Side-chain swaps in a nanobody against a polymer-forming cytoskeletal protein

The target was a polymer-forming cytoskeletal protein from Spirochaetota.

Target sequence: MKEEKMSITNLEQDVLFKGKLKFKDTILSVKGKIEGVVESQNGKVIVENEGSIEGMMKSEVFENHGLFKGDAEIYKDCTLFSGSKIDGKIKVKSIMVEKGAVLNGTCQMEK

Starting nanobody, numbered sequentially rather than by an antibody scheme: QVQLQESGGGLVQAGGSLRLSCAASGNTDGISAMGWYRQAPGKEREFVAGILRSITFYADSVKGRFTISRDNAKNTVYLQMNSLKPEDTAVYYCAAYDFLDDYEYWGQGTQVTVSS

Co-folded model of the target and the binder:
Amino acid sequence: MKEEKMSITNLEQDVLFKGKLKFKDTILSVKGKIEGVVESQNGKVIVENEGSIEGMMKSEVFENHGLFKGDAEIYKDCTLFSGSKIDGKIKVKSIMVEKGAVLNGTCQMEK
Amino acid sequence: QVQLQESGGGLVQAGGSLRLSCAASGNTDGISAMGWYRQAPGKEREFVAGILRSITFYADSVKGRFTISRDNAKNTVYLQMNSLKPEDTAVYYCAAYDFLDDYEYWGQGTQVTVSS
């Protein structure tokens, strides 16, 4: 049995990234701000409670504790935690919304 | 489904200015980003400027001279081109991208010619 090790890329709170960030299968944790495009094939994106993404995003899993503005496609699981906000359009297969999370826009469910 | 109508091209002296417009019509609710590309004779089409919500992007060759902006009420994107050079001569194409459906829309292009 092979042991798998998950790698995490952290954008710290004082970072502003403007551009396209692409990765495959790892975890992106955002405490700072991303303006642009975040794309992954089978990765996970976590927006921390002080973090934000504005733009376009694709990932397999999305955990939002902070702010997302724009368009997103999440291929498996999307979780919106208490205190988090989404402003825009999302396309998901599965979504869990904690009490106190805000979704201002549309949520399109995929089969 | 989405039609892009460009305007504002023409002939201008080097150092001059032009403003291009691109109006989107049809089912525009899905458009995530809009922008401008250009193609000079004998060259490949290249990115010029793009706008995604409030975020703007520019090719290095036009930074400081070109400004992209958007009028959301009219679904119209503008490209203000200042300090024009003969090297800016090209057909300028408007493009729109629907991120969630992964679909691109293109205008017919408008000619910009900068004389020396």

Every structure and binding effect here was predicted by a model, not measured.

We begin with the nanobody's leucine 52 to isoleucine, a swap favored by the calculation. Both side chains rested against the target's Gly55 and Met56, so the contacts did not explain the gain, though isoleucine's branching may have fitted that patch better. This mutant became the baseline.

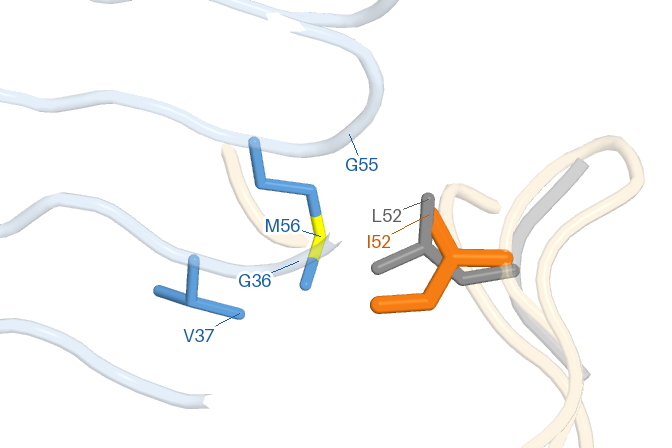
Leucine 52 to isoleucine near target Gly55 and Met56, with the old side chain gray, the new one orange and the target blue. Dashes in these pictures mark polar contacts in a single prediction; the text counts only contacts that most of the models share.

Next came arginine 53 to histidine, isoleucine 55 to tyrosine and phenylalanine 99 to glutamate, and computed binding went down sharply. In the baseline, Arg53 formed a salt bridge with target Glu54, Ile55 lay against Glu35 and Glu54, and Phe99 covered target Met56, Met57, Lys58 and Asp71. The mutant could not be placed reliably. A negative charge beside the methionines and Asp71 was one plausible culprit.

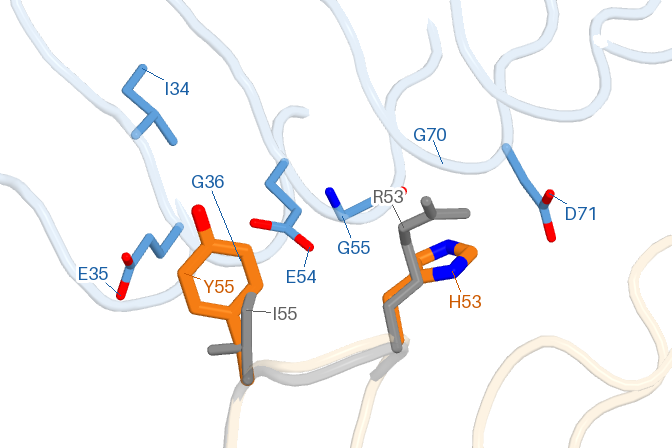
Isoleucine 55 to tyrosine and arginine 53 to histidine, overlaid on the baseline pose near target Glu35, Glu54 and Gly70.

Isoleucine 52 to arginine was strongly disfavored by the calculation. Isoleucine had offered a compact, nonpolar surface to target Gly55 and Met56, whereas arginine gave no dependable complex. That patch probably had little tolerance for a long, charged side chain.

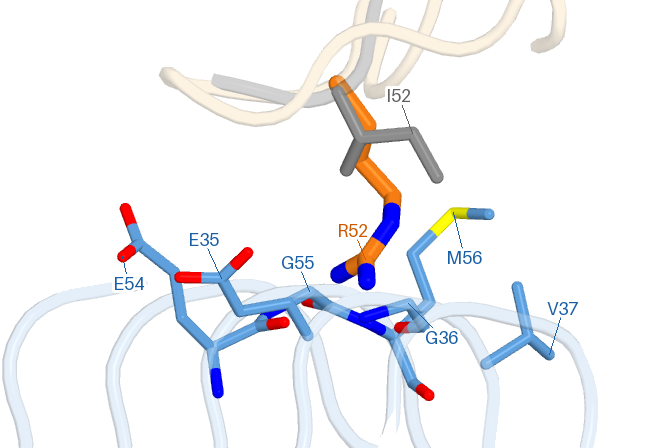
Isoleucine 52 to arginine, overlaid on the baseline pose near target Gly55 and Met56.

Arginine 53 to asparagine, isoleucine 55 to histidine and phenylalanine 99 to tyrosine were together expected to reduce affinity greatly. They removed the charge that paired with target Glu54 and made two nonpolar contact residues more polar. The resulting pose was uncertain, and no single swap could be blamed.

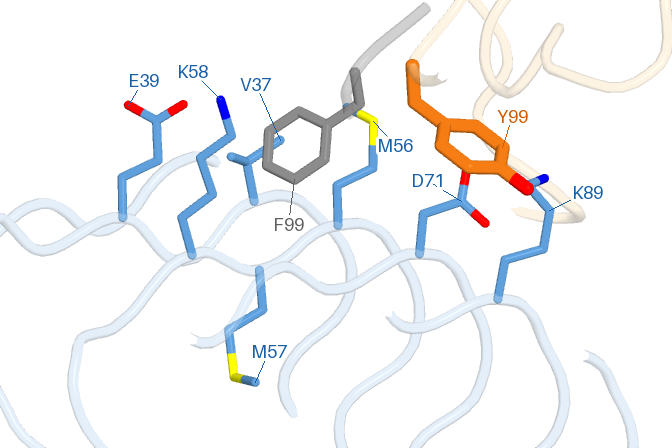
Phenylalanine 99 to tyrosine, overlaid on the baseline pose near target Met56, Met57 and Lys58.

With isoleucine 55 to valine and phenylalanine 99 to tryptophan, computed binding went up. Val55 still met target Glu35 and Glu54. Trp99 kept phenylalanine's partners, reached target Val37 and hydrogen-bonded to the backbone of Met57, which a phenyl ring, lacking an NH, cannot do. Elsewhere, the nanobody's Ser32, Ala33 and Ser54 gained contacts with target Asp71, Met56 and Glu54, respectively, while Arg53 lost its salt bridge to Glu54. The larger ring offered an appealing explanation, but neither swap was tested alone. Both entered the baseline.

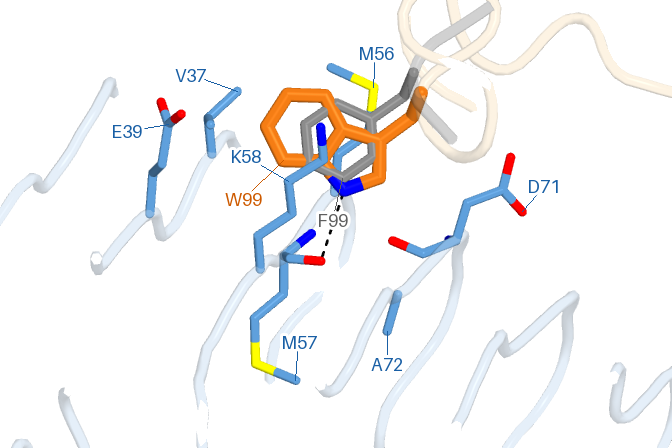
Phenylalanine 99 to tryptophan near target Val37, Met56, Met57 and Lys58.

Aspartate 101 to serine sent computed binding far down. Aspartate had only grazed target Lys91, and serine held no lasting contact. The nanobody's Ser32 and Ser54 each lost a hydrogen bond and Ala33 left target Met56, although Phe57, Tyr97 and Trp99 gained contacts. The cost may have come from this wider rearrangement.

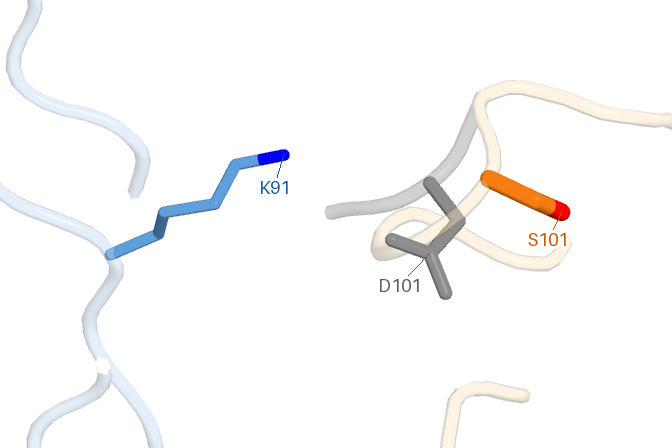
Aspartate 101 to serine near target Lys91.

Aspartate 29 to arginine was heavily disfavored by the calculation. Aspartate had made glancing contact with target Lys89, and the mutant's placement was unreliable. So faint a contact did not explain so large a drop.

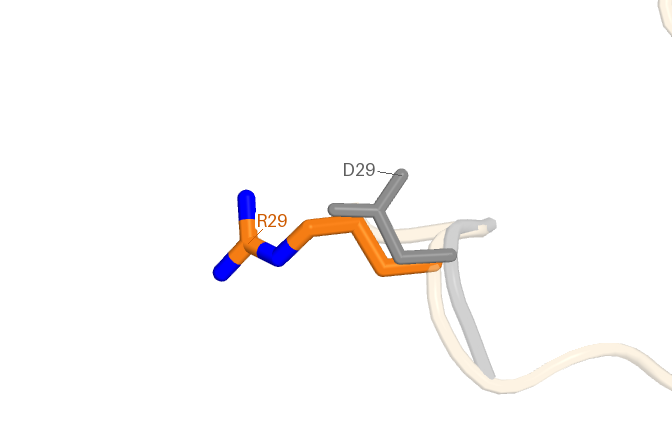
Aspartate 29 to arginine, overlaid on the baseline pose with no target residue close enough to draw.

Combining serine 54 to histidine, tyrosine 97 to threonine and leucine 100 to tyrosine was expected to reduce affinity severely. Ser54 had hydrogen-bonded to target Glu54, Tyr97 had brushed Met56, and Leu100 had nestled among target Asp71, Ala72, Glu73, Lys89 and Lys91. No convincing complex emerged, perhaps because rings at positions 54 and 100 crowded closely fitted sites.

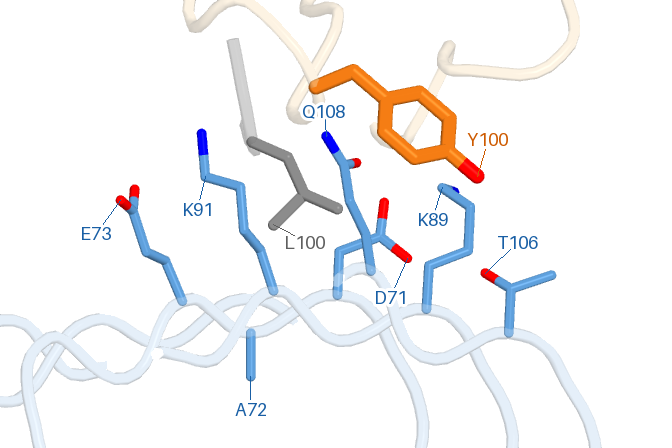
Leucine 100 to tyrosine, overlaid on the baseline pose near target Ala72, Glu73 and Lys91.

Phenylalanine 57 to leucine left computed binding about the same. Leucine kept the contact with target Lys18 but gave up Gly36, which the nanobody's Ile52 picked up, while Leu100 lost its packing against target Lys91. An aromatic ring seemed dispensable here, but the baseline retained Phe57.

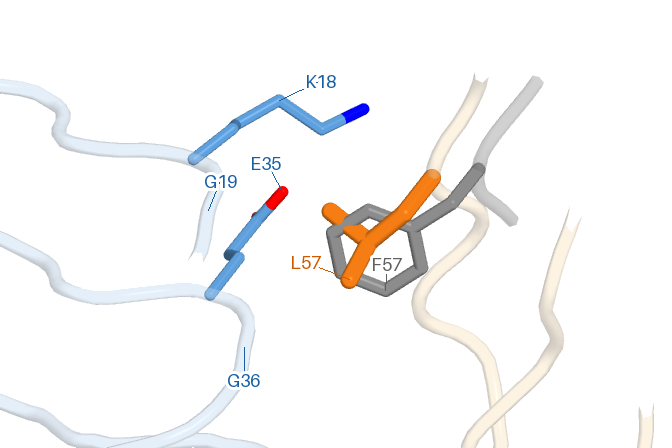
Phenylalanine 57 to leucine near target Lys18 and Gly36.

When phenylalanine 57 to leucine was paired with aspartate 101 to tyrosine, computed binding went down steeply. Leu57 again met target Lys18, Tyr101 hydrogen-bonded to target Gln108, and the nanobody's Asp102 gained a salt bridge to Lys58. However, Arg53 slipped off target Lys69, and Leu100 off Asp71 and Lys89. The lost packing may have outweighed the new polar contacts.

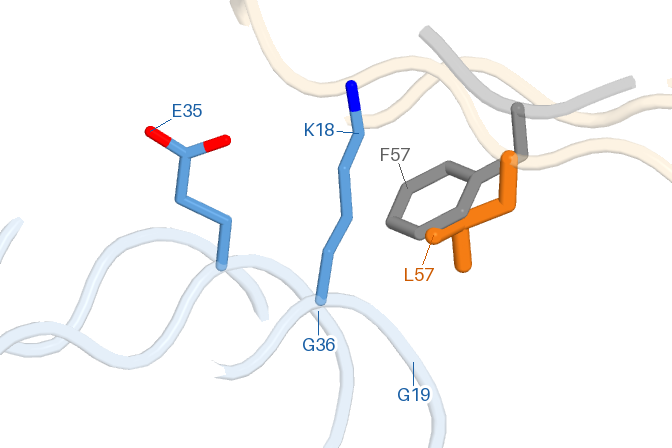
Phenylalanine 57 to leucine in the double mutant, near target Lys18, Gly19 and Gly36.

Aspartate 29 to arginine, tyrosine 97 to leucine and aspartate 101 to tyrosine were together expected to enhance affinity. Marginal contacts gave way to firmer ones: Arg29 made a backbone hydrogen bond to target Lys89, Leu97 settled against target Met56, and Tyr101 lay along target Lys91 while hydrogen-bonding to Gln108. The nanobody's Asp102 again paired with Lys58. Recall that Arg29 alone, and Tyr101 with Leu57, had been strongly disfavored. Their effects apparently depended on context, and Leu97 was never isolated, so the credit belonged to the combination. All three joined the baseline.

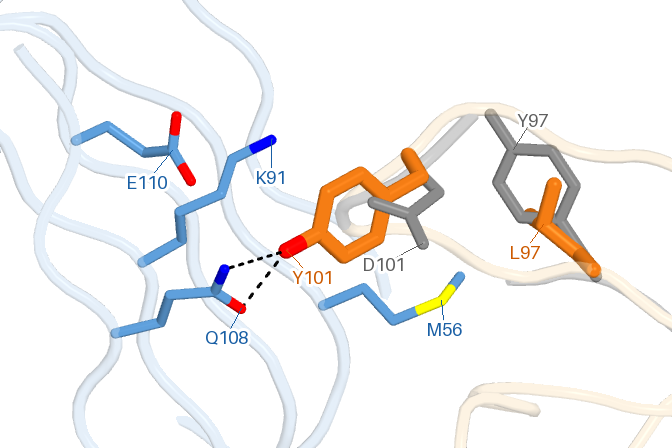
Aspartate 101 to tyrosine and tyrosine 97 to leucine near target Met56, Lys91 and Gln108.

The calculation strongly disfavored leucine 100 to proline. Besides filling its niche, leucine had formed a backbone hydrogen bond with target Lys91. Proline lacks a backbone NH and restricts loop shape, either of which might explain why no reliable pose appeared.

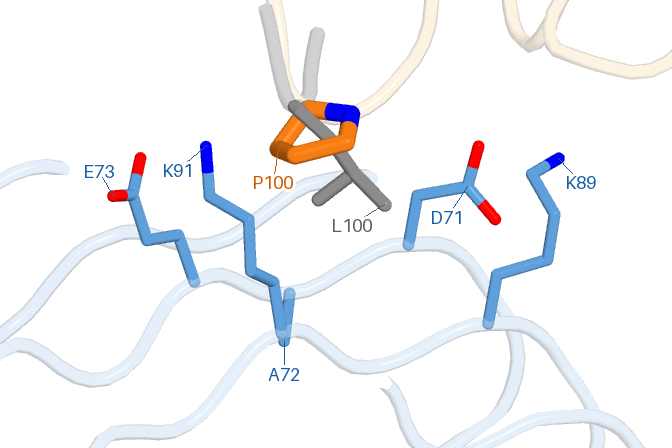
Leucine 100 to proline, overlaid on the baseline pose near target Ala72, Lys89 and Lys91.

Valine 55 to arginine was expected to reduce affinity by a wide margin. Valine had touched target Glu35 and Glu54, so you might have expected a positive charge to help, yet the mutant could not be positioned with confidence. Compact packing probably mattered more here than charge pairing.

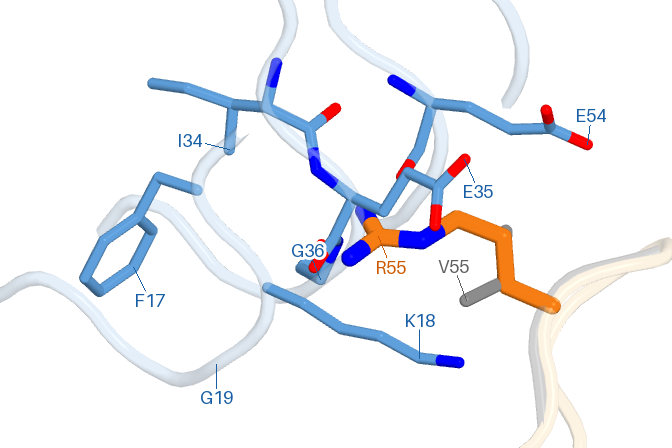
Valine 55 to arginine, overlaid on the baseline pose near target Glu35 and Glu54.

With serine 32 to asparagine, leucine 97 to glutamine and leucine 100 to phenylalanine, computed binding fell a long way. Ser32 had hydrogen-bonded to target Asp71 and, like Leu97, leaned on Met56. The new arrangement was uncertain, but extra bulk at 32 or 100, or polarity at 97, could each have contributed.

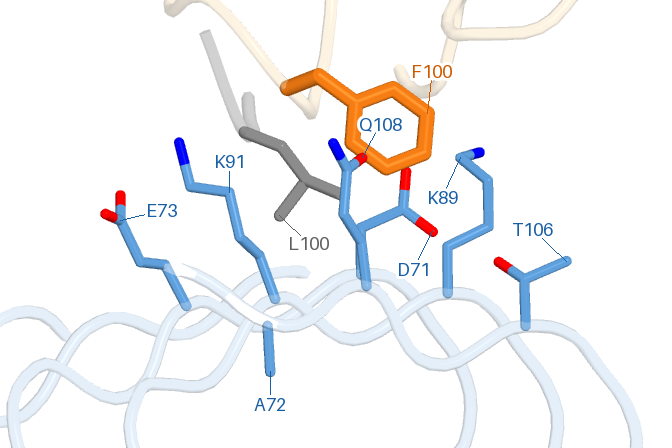
Leucine 100 to phenylalanine, overlaid on the baseline pose near target Asp71, Glu73 and Lys91.

Isoleucine 52 to leucine with leucine 100 to valine was also heavily disfavored by the calculation, and gave no trustworthy pose. The first swap undid the earlier gain beside target Gly55 and Met56. The second may have left the side chain too short for the niche around target Ala72.

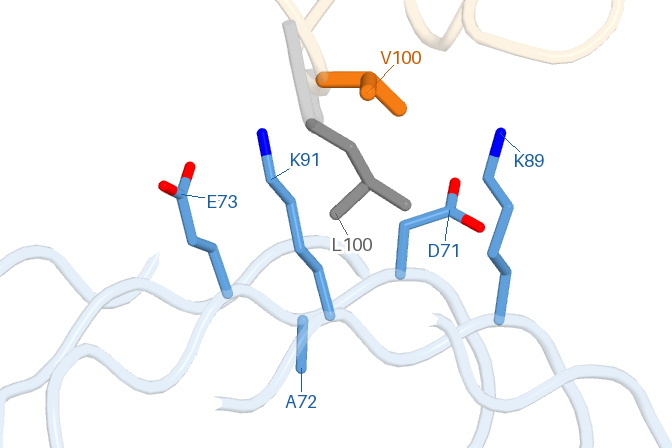
Leucine 100 to valine near target Asp71, Ala72 and Glu73.

Arginine 53 to lysine drove computed binding sharply down. By now, Arg53 ran along target Lys69 and Gly70 and formed a salt bridge with Asp87. Lysine kept the charge but yielded no well-defined complex, suggesting that arginine's reach or its flat guanidinium group mattered.

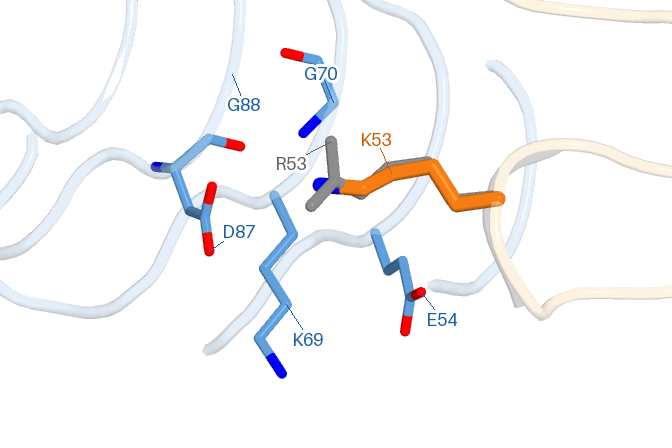
Arginine 53 to lysine, overlaid on the baseline pose near target Lys69, Gly70 and Asp87.

Leucine 100 to tyrosine, this time alone, was expected to reduce affinity greatly. Leucine's close packing and backbone hydrogen bond gave way to fleeting contact with target Lys89, Ile90 and Lys91, and the nanobody's Tyr101 no longer rested on Lys91. The ring was probably too large for the niche.

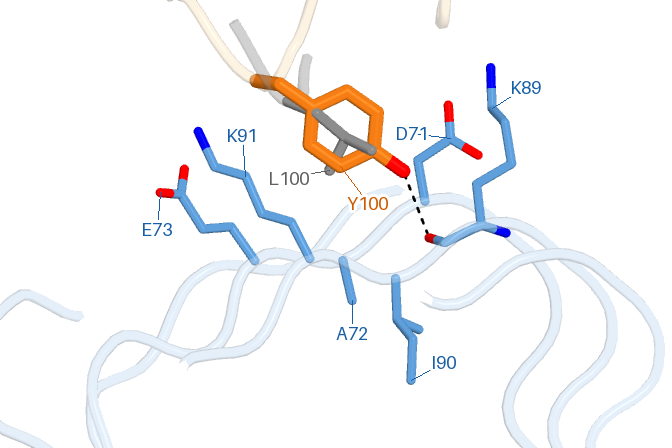
Leucine 100 to tyrosine near target Lys89, Ile90 and Lys91.

Serine 32 to tyrosine with leucine 100 to serine was strongly disfavored by the calculation. One swap put a large ring where serine had fitted against target Met56 and Asp71, and the other removed the nonpolar side chain beside Ala72 and Lys91. Either could have caused the drop, and the pose was too uncertain to tell.

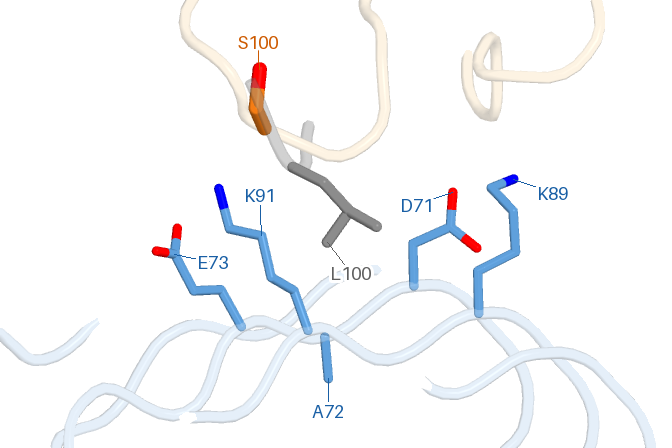
Leucine 100 to serine, overlaid on the baseline pose near target Asp71, Ala72 and Lys91.

The best design overall therefore carried Arg29, Ile52, Val55, Leu97, Trp99 and Tyr101. Its interface was confidently predicted, and its computed binding was far above that of the starting nanobody.

Final sequence: QVQLQESGGGLVQAGGSLRLSCAASGNTRGISAMGWYRQAPGKEREFVAGIIRSVTFYADSVKGRFTISRDNAKNTVYLQMNSLKPEDTAVYYCAALDWLYDYEYWGQGTQVTVSS

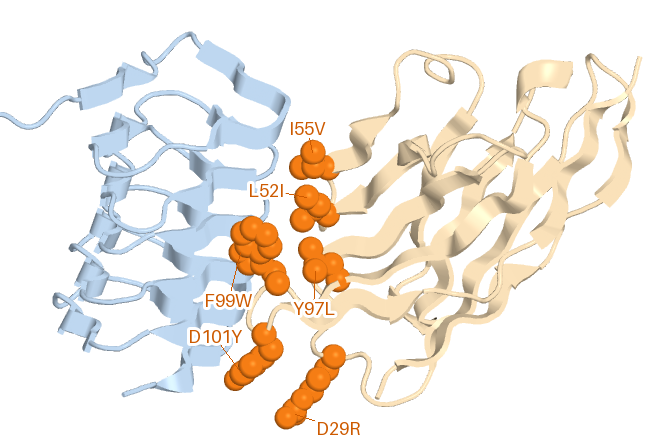
The final complex, with the target pale blue, the nanobody pale orange and the swapped side chains as orange spheres.

So what did this target want from a binder? The predictions favored nonpolar cover for its Met56, supplied by the nanobody's Ala33, Ile52, Leu97 and Trp99, with the tryptophan also bonding to the target's backbone. They favored leucine at 100 over every alternative tried, arginine rather than lysine at 53, and a compact aliphatic residue at 55. Small serines at 32 and 54 supplied hydrogen bonds to target Asp71 and Glu54, Asp102 paired with target Lys58, and position 57 accepted phenylalanine or leucine. Arg29 and Tyr101 were favored only together with Leu97. The predictions argued against arginine at 52 or 55, against rings or shorter side chains at 100, and against assuming that a swap would behave alike in every combination.